# Substitutions in a nanobody against flagellar protein FlgN

The target is the flagellar protein FlgN from Paracoccaceae, possibly one domain of it: MNPKDLSRLTGLAEMMLDHRLAQLRLASEAKARSEAALAGLSRSAPTSPGDLVGASAALAGVAYERWADSRRAEINLVLARQTRHWLDVRDGALEAFGKAEALQRLREKLAR

The starting nanobody, numbered sequentially along its chain: EVQLVESGGGLVQAGGSLRLSCVASGITISSNLLAWYRQPPGNERDWVATIYDSVELYADSVKGRFTVSRDNAKNTLYLQMNSLEPEDTATYYCWDRDNNIWGQGTLVTVSS

Predicted complex (target, then binder):
């Protein structure tokens, strides 16, 4: 492989790596937002409000837990898809990094 | 002046552990792609681990034994090395891809 072709391939590999890293950052951020939403539901468990007593407090607690269970199910479905996507993008980034590293190493050998 | 300075290397017996540090000055590394490389005596430099955002990538030879991490408050990259083997003997370098800057290296010697 001549030096001009190698320089072009190395540049293309670096651009692909940058693209995969950008995809990975976006996938990680989306996944992190879903995880935070799920954690927020865990932290928001009802406390005994000062203005509610007896049966009214019990009914409010049951209503909250039913809503929270439904919301957790929705978030977990989204999180499952985000995790599959994140794994695919991660594998792509690892492949791109390996290719960029191999080409850069070859370029260093030929230049010196 | 921009520089990376590694520390934490030394002599350790097989099965032992070491933690390497790479302190950056003159740049902020918090969003950069950072990597550890190692150069065994008389051999070429080998990739060890990479950290980018929340993603960690590892060479097969160190997967499960080494952990890369970053402390943005201290502007420091770490490599936790466990279950060390004589084959891990090398000078370890940190690298900032975004700035294309290398540290001077820290020697790790693993005796059997």
């Amino acid at each position: 492989m001549n030096p001009k072709d190698l320089s072009r391939l190395t540049g293309l590999a670096e651009m692909m790596l940058d693209h995969r890293l950008a995809q990975l950052r976006l996938a990680s951020e989306a996944k992190a937002r879903s995880e935070a939403a799920l954690a927020g539901l865990s932290r928001s468990a009802p406390t005994s409000p000062g203005d509610l007593v007896g049966a009214s407090a019990a009914l409010a607690g049951v209503a909250y837990e039913r809503w929270a269970d439904s919301r957790r199910a929705e978030i977990n479905l989204v999180l499952a898809r985000q995790t599959r996507h994140w794994l695919d993008v991660r594998d792509g980034a690892l492949e791109a990094f390996g290719k960029a590293e191999a080409l850069q190493r070859l370029r260093e050998k030929l230049a010196r | 002046e921009v520089q990376l300075v590694e520390s934490g290397g030394g002599l350790v017996q097989a099965g032992g552990s070491l933690r390497l540090s790479c302190v950056a000055s003159g740049i902020t590394i918090s969003s950069n792609l950072l990597a550890w490389y190692r150069q065994p005596p008389g051999n070429e430099r080998d990739w060890v681990a990479t950290i980018y955002d929340s993603v960690e990538l590892y060479a097969d030879s160190v997967k499960g034994r080494f952990t890369v991490s970053r402390d943005n408050a201290k502007n420091t990259l770490y490599l936790q090395m466990n279950s060390l083997e004589p084959e891990d003997t090398a000078t370890y370098y940190c690298w900032d891809r975004d700035n294309n800057i290398w540290g001077q290296g820290t020697l790790v010697t693993v005796s059997s």

All structures and outcomes described here are model predictions, and none was measured in an experiment.

## The three CDR loops

The first variant combined Leu33Phe in CDR1 with Asp53Arg in CDR2, and its predicted effect was positive. The binder's Leu33 had packed against target Leu21, and the larger phenylalanine kept that contact while also reaching target Phe97. Asp53 had only grazed target Arg25, whereas Arg53 lay against it despite their like charges. Nearby, the binder's Tyr52 gained a hydrogen bond to the backbone of target Leu21 and a contact with target Leu24, and binder Val55 met target Arg90. Broader packing may explain the gain, though neither substitution could be credited alone. This variant became the running best.

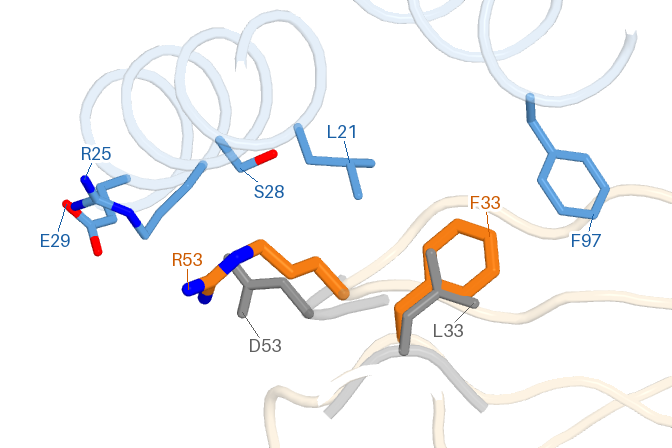
Leu33Phe and Asp53Arg near target Leu21, Arg25 and Phe97, with old side chains in gray, new ones in orange and target residues in blue. The close-ups each come from a single predicted structure, whose polar contacts are dashed; the text follows the consensus of the predictions, so the two can differ.

Tyr52Arg and Ser54Thr, both in CDR2, made the nanobody less likely to bind, by the model. Tyr52 had supplied a hydrogen bond and packing at target Leu21 and Leu24, but the arginine found no stable partner. Thr54 lost the faint contact that serine had made with target Trp86. The pose shifted, and although some packing formed elsewhere, binder Val55 left target Trp86 and Arg90. Giving up the tyrosine's contacts with nothing in their place may have been the cost. The running best stayed as it was.

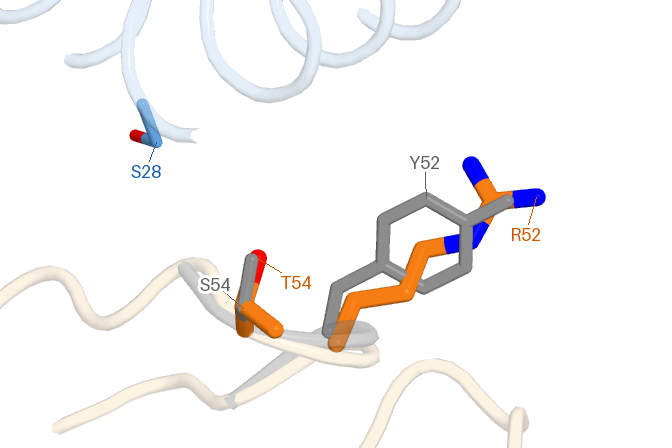
Tyr52Arg and Ser54Thr with target Ser28, the old binder overlaid on the new pose.

Tyr52Arg was next paired with Asn100Arg in CDR3, and the predicted effect was positive. The pose shifted here too, but Arg52 now traded the tyrosine's contacts for a salt bridge with target Asp18. Asn100 had made no lasting contact, while Arg100 formed a salt bridge with target Glu14, which the binder's Arg97 gave up. Binder Phe33 also gained packing on target Leu17, and framework Trp47 on target Leu94.

Glu14 and Asp18 lie one turn apart on a target helix, forming an acidic patch that suits long, positively charged side chains. Since Tyr52Arg had now appeared in both a loss and a gain, its value seemed to depend on the accompanying substitution and the pose. Both arginines were carried forward in the new running best.

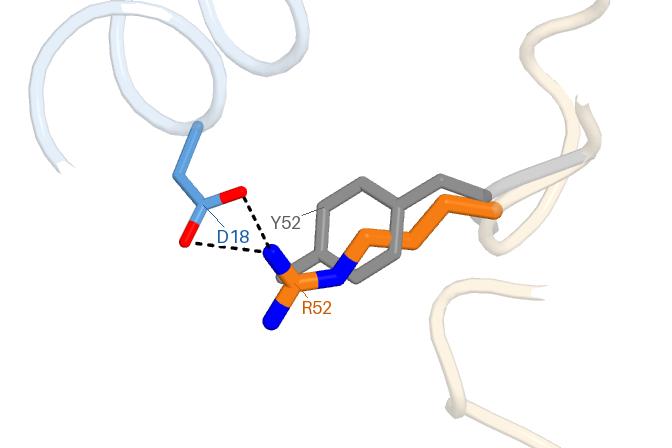
Tyr52Arg beside target Asp18, with the old binder overlaid on the new pose.

## CDR2 and the surface around target Leu21

With Thr50Lys and Leu57Tyr in CDR2, the model rated binding far less likely. In the running best, binder Thr50 just brushed target Phe97, and binder Leu57 packed against target Leu21, Ala93 and Leu94. The variant had no reliable pose, so its new contacts could not be read. A charged lysine and a bulky tyrosine could each have been a poor match for this nonpolar surface.

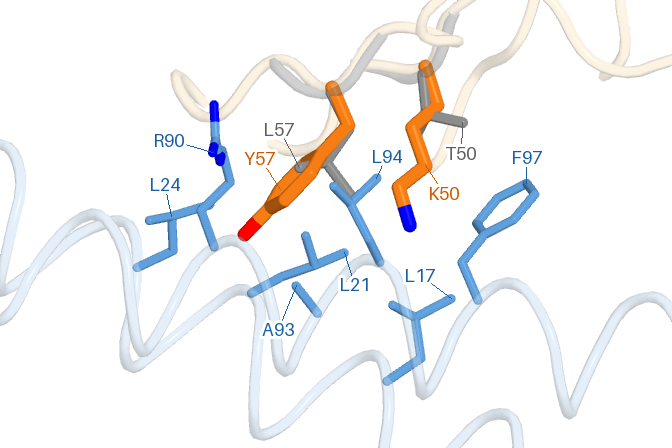
Thr50Lys and Leu57Tyr overlaid on the earlier design's pose, near target Leu21, Ala93, Leu94 and Phe97.

The predicted effect of Arg53Tyr with Leu57Phe was strongly negative. The binder's Arg53 had by then only a marginal contact with target Arg25, so it had little to lose, while Leu57 was well engaged. The model could not place this variant with confidence. Phenylalanine is hydrophobic like leucine, but its rigid ring may not have fitted the same space.

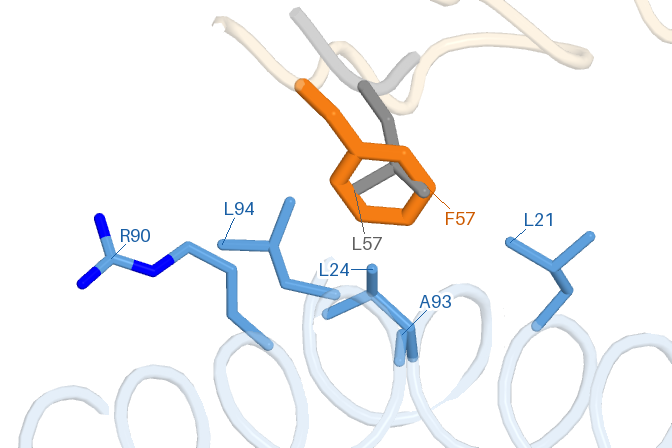
Leu57Phe near target Leu21, Ala93 and Leu94.

Arg52Asp together with Leu57Ile also left the nanobody far less likely to bind, by the model, and without a dependable pose. Binder Arg52 had paired with target Asp18, and an aspartate there would set one negative charge against another. Isoleucine matches leucine in size but branches closer to the backbone, which may have altered its packing. The charge reversal alone could have been enough, so this was a weak test of isoleucine.

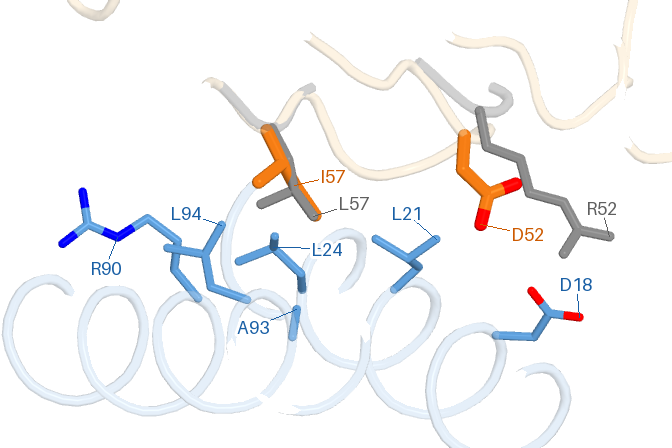
Arg52Asp and Leu57Ile overlaid on the earlier design's pose, near target Asp18, Leu21, Ala93 and Leu94.

Combining Arg53Tyr with Leu57Asn had a large negative predicted effect. No convincing pose emerged. Asparagine is close to leucine in shape, but its amide needs hydrogen bonds that the side chains of target Leu21, Ala93 and Leu94 cannot offer. Tyr53 was present in this variant and in the one with Phe57, so it could not be cleared of blame.

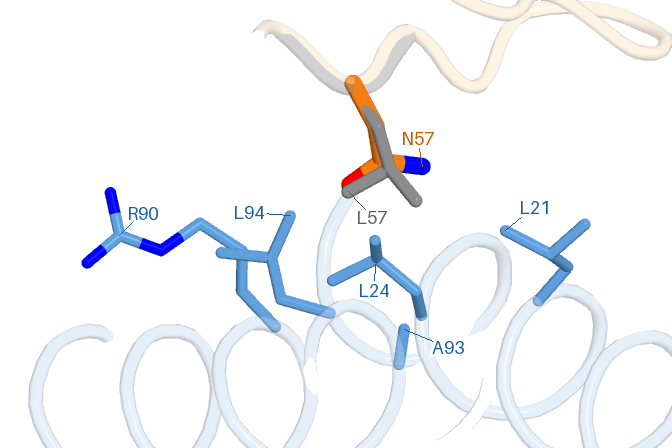
Leu57Asn overlaid on the earlier design's pose, beside target Leu21, Ala93 and Leu94.

For Thr50Tyr with Arg52Gly, predicted binding became much less likely. Glycine removed the side chain that had bridged to target Asp18, and tyrosine put a large ring where a small threonine had sat beside target Phe97. Lost charge pairing, crowding or both may have been responsible, but the pose was too uncertain to tell.

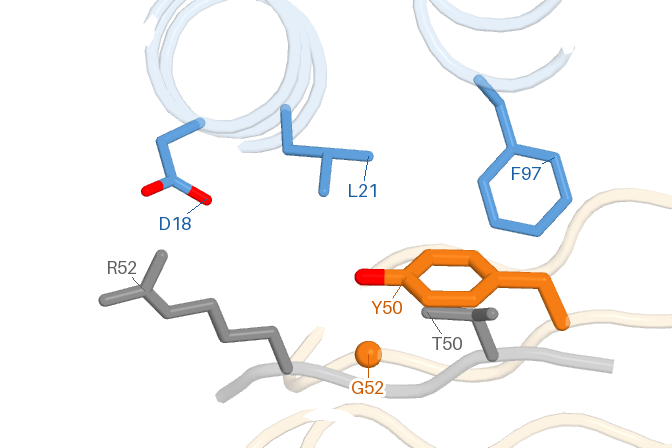
Thr50Tyr and Arg52Gly near target Asp18, Leu21 and Phe97.

Ser54Gly and Leu57Gly together had a sharply negative predicted effect, again with no trustworthy pose. The binder's Ser54 had scarcely reached target Arg25, so the loss of Leu57's hydrophobic packing seemed the likelier cause. The added glycines may also have made CDR2 too flexible. None of the variants in this section replaced the running best.

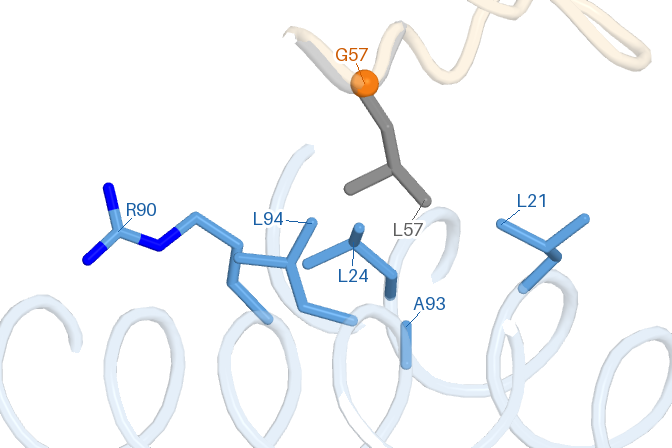
Leu57Gly overlaid on the earlier design's pose, near target Leu21, Ala93 and Leu94.

## CDR1 and the tip of CDR2

Phe33Leu, which restored the starting residue in CDR1, made the nanobody more likely to bind, by the model. Phe33 had packed against target Leu17, Leu21 and Phe97, and leucine kept only Leu17. Its neighbours in the binder took up the rest: Thr50 settled against target Phe97, and Arg52 against target Leu21. The smaller side chain may have let CDR2 sit more snugly, so a residue with fewer contacts of its own could still serve the interface better. As a lone substitution, it showed that leucine was preferred in this setting, and the variant became the running best.

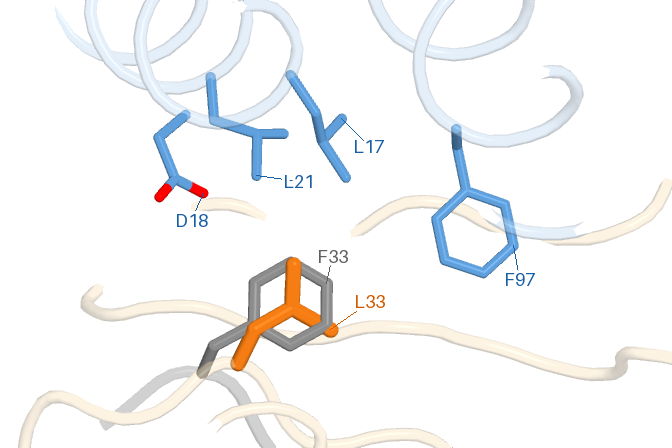
Phe33Leu among target Leu17, Asp18, Leu21 and Phe97.

The predicted effect of Val55Trp in CDR2 was strongly negative. The binder's valine had rested on target Leu24 and Arg25, and with tryptophan the model found no secure pose. Both side chains are hydrophobic, so the much larger indole ring probably lacked room. The valine was kept.

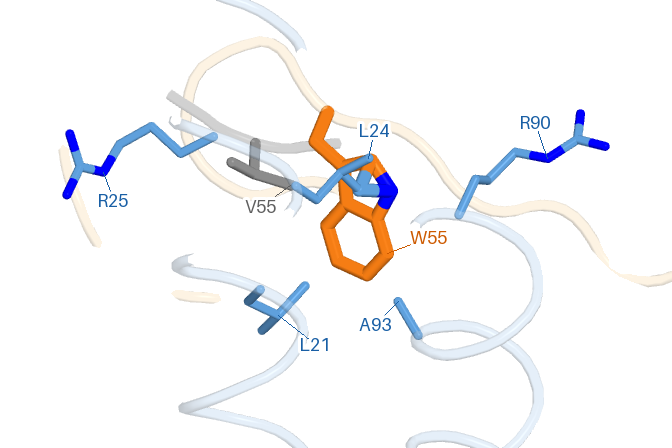
Val55Trp near target Leu21, Leu24, Arg25 and Arg90.

Ser54Asp, one position earlier in the loop, had an essentially neutral predicted effect. Where serine had hardly touched the target, aspartate formed a salt bridge with target Arg25, but it also came close to the negative charge of target Glu29. Attraction and repulsion may have cancelled, and salt bridges at an exposed edge often add little. The running best kept Ser54.

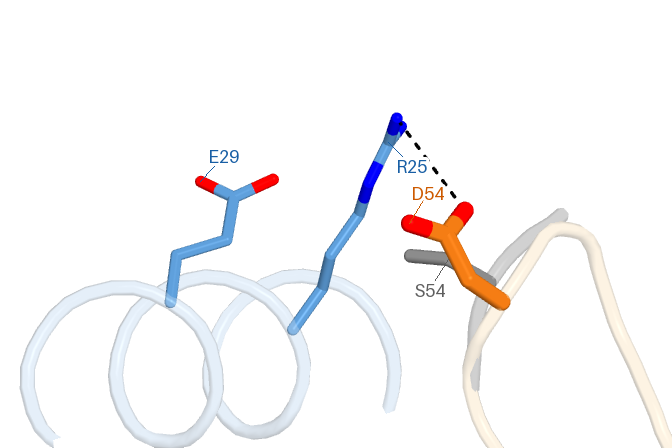
Ser54Asp with target Arg25 and Glu29.

## CDR3 and the flanks of the other loops

Thr50Ser with Leu57Arg made binding far less likely in the model's estimate, and the variant could not be positioned reliably. Serine lacks the methyl group of Thr50, which now packed against target Phe97. Arginine at binder position 57 would bring a charge to the nonpolar patch of target Leu21, Ala93 and Leu94, not far from target Arg90. Either change could have weakened the packing, and neither was kept.

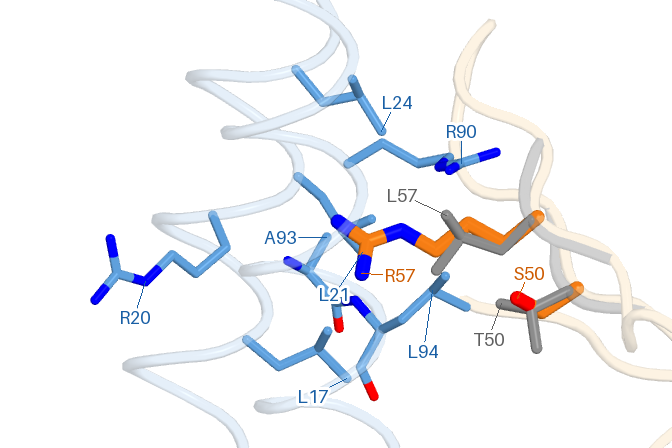
Thr50Ser and Leu57Arg overlaid on the earlier design's pose, near target Leu21, Arg90, Ala93 and Leu94.

Trp95His, at the base of CDR3, had a negative predicted effect. Both side chains made only glancing contact with target Gln104, so that contact did not explain the result. The differences lay elsewhere: binder Arg97 exchanged its salt bridge to target Asp18 for bridges to target Glu14 and Glu101, and binder Leu33 lost target Leu17. The tryptophan may have helped hold these neighbours in place, and it stayed.

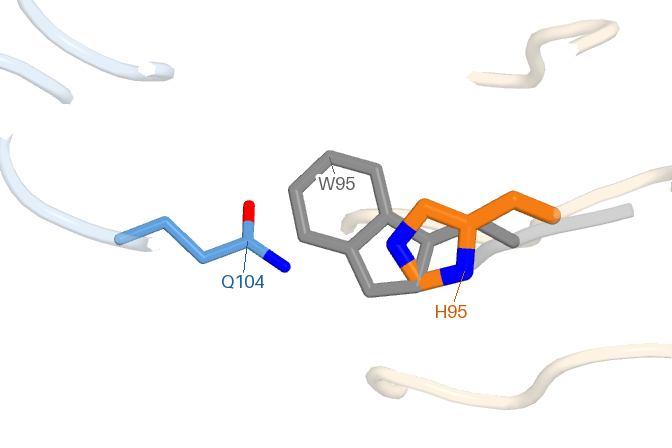
Trp95His beside target Gln104.

By the model, a variant with Leu33Lys in CDR1 and Arg97Tyr in CDR3 was much less likely to bind. Binder Leu33 had packed on target Leu17, and binder Arg97 had lain against target Glu14 while bridging to target Asp18. The pair put a charge at a nonpolar contact and removed one from the acidic patch. Both are plausible causes, but no clear pose remained to separate them, and the variant was dropped.

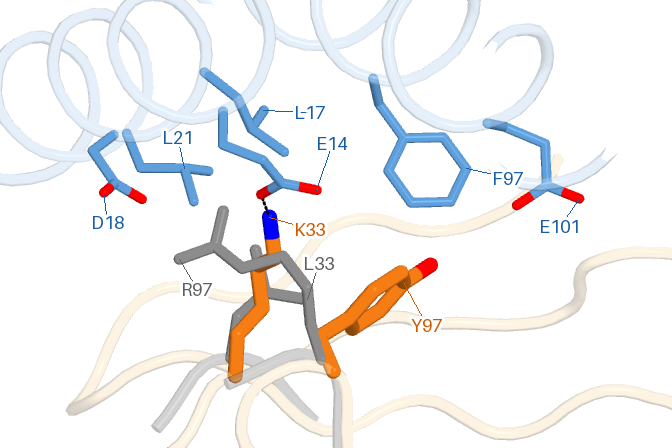
Leu33Lys and Arg97Tyr near target Glu14, Leu17, Asp18 and Leu21.

Arg52His with Leu57Asp in CDR2 gave a large negative predicted effect and no credible pose. Histidine is shorter than arginine and mostly uncharged, so it was unlikely to preserve the salt bridge to target Asp18. Aspartate would place a charge against target Leu21, Ala93 and Leu94, where shedding its water is costly. The running best was unchanged.

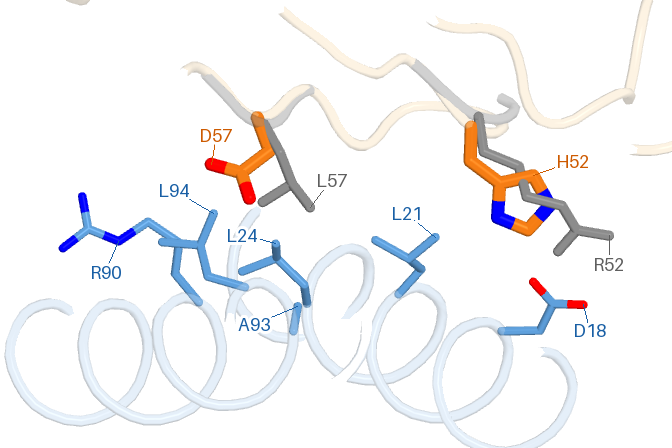
Arg52His and Leu57Asp overlaid on the earlier design's pose, near target Asp18, Leu21, Ala93 and Leu94.

## The whole interface

The best design overall was the one produced by Phe33Leu: EVQLVESGGGLVQAGGSLRLSCVASGITISSNLLAWYRQPPGNERDWVATIRRSVELYADSVKGRFTVSRDNAKNTLYLQMNSLEPEDTATYYCWDRDNRIWGQGTLVTVSS

It differed from the start by Tyr52Arg, Asp53Arg and Asn100Arg. By the model it was far more likely to bind, and its interface was predicted with confidence.

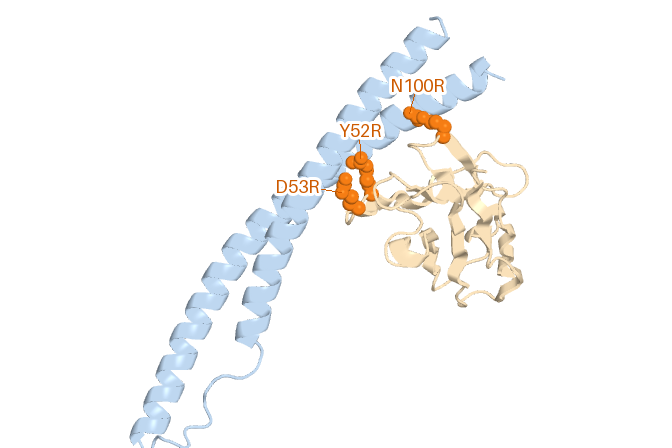
The final complex, with the target in pale blue, the binder in pale orange and the side chains that differ from the start as orange spheres.

The predictions favor a binder that covers FlgN's nonpolar helical surface with closely fitting side chains. On the binder, that means Leu33 against target Leu17, Thr50 against target Phe97, Val55 against target Leu24 and Arg25, and Leu57 against target Leu21, Ala93 and Leu94. Framework Trp47, never varied, also covers target Leu94 and Phe97. Every variant that replaced Leu57 fared far worse, although each carried a second substitution.

They also favor positive charge facing the target's acidic residues, with binder Arg52 and Arg97 at target Asp18 and binder Arg100 at target Glu14. The unchanged framework adds Arg45 at target Glu108 and Tyr37 against target Glu101. Binder Arg53 was carried along without evidence of a benefit of its own, while Trp95 appears worth keeping despite its slight contact.

The predictions argue against extra bulk at binder positions 33 and 55 in this pose and, less directly, against charged or ill-fitting residues on the nonpolar patch or the loss of the arginines facing target Asp18. They give no reason to add a salt bridge at the edge when a like charge sits beside it.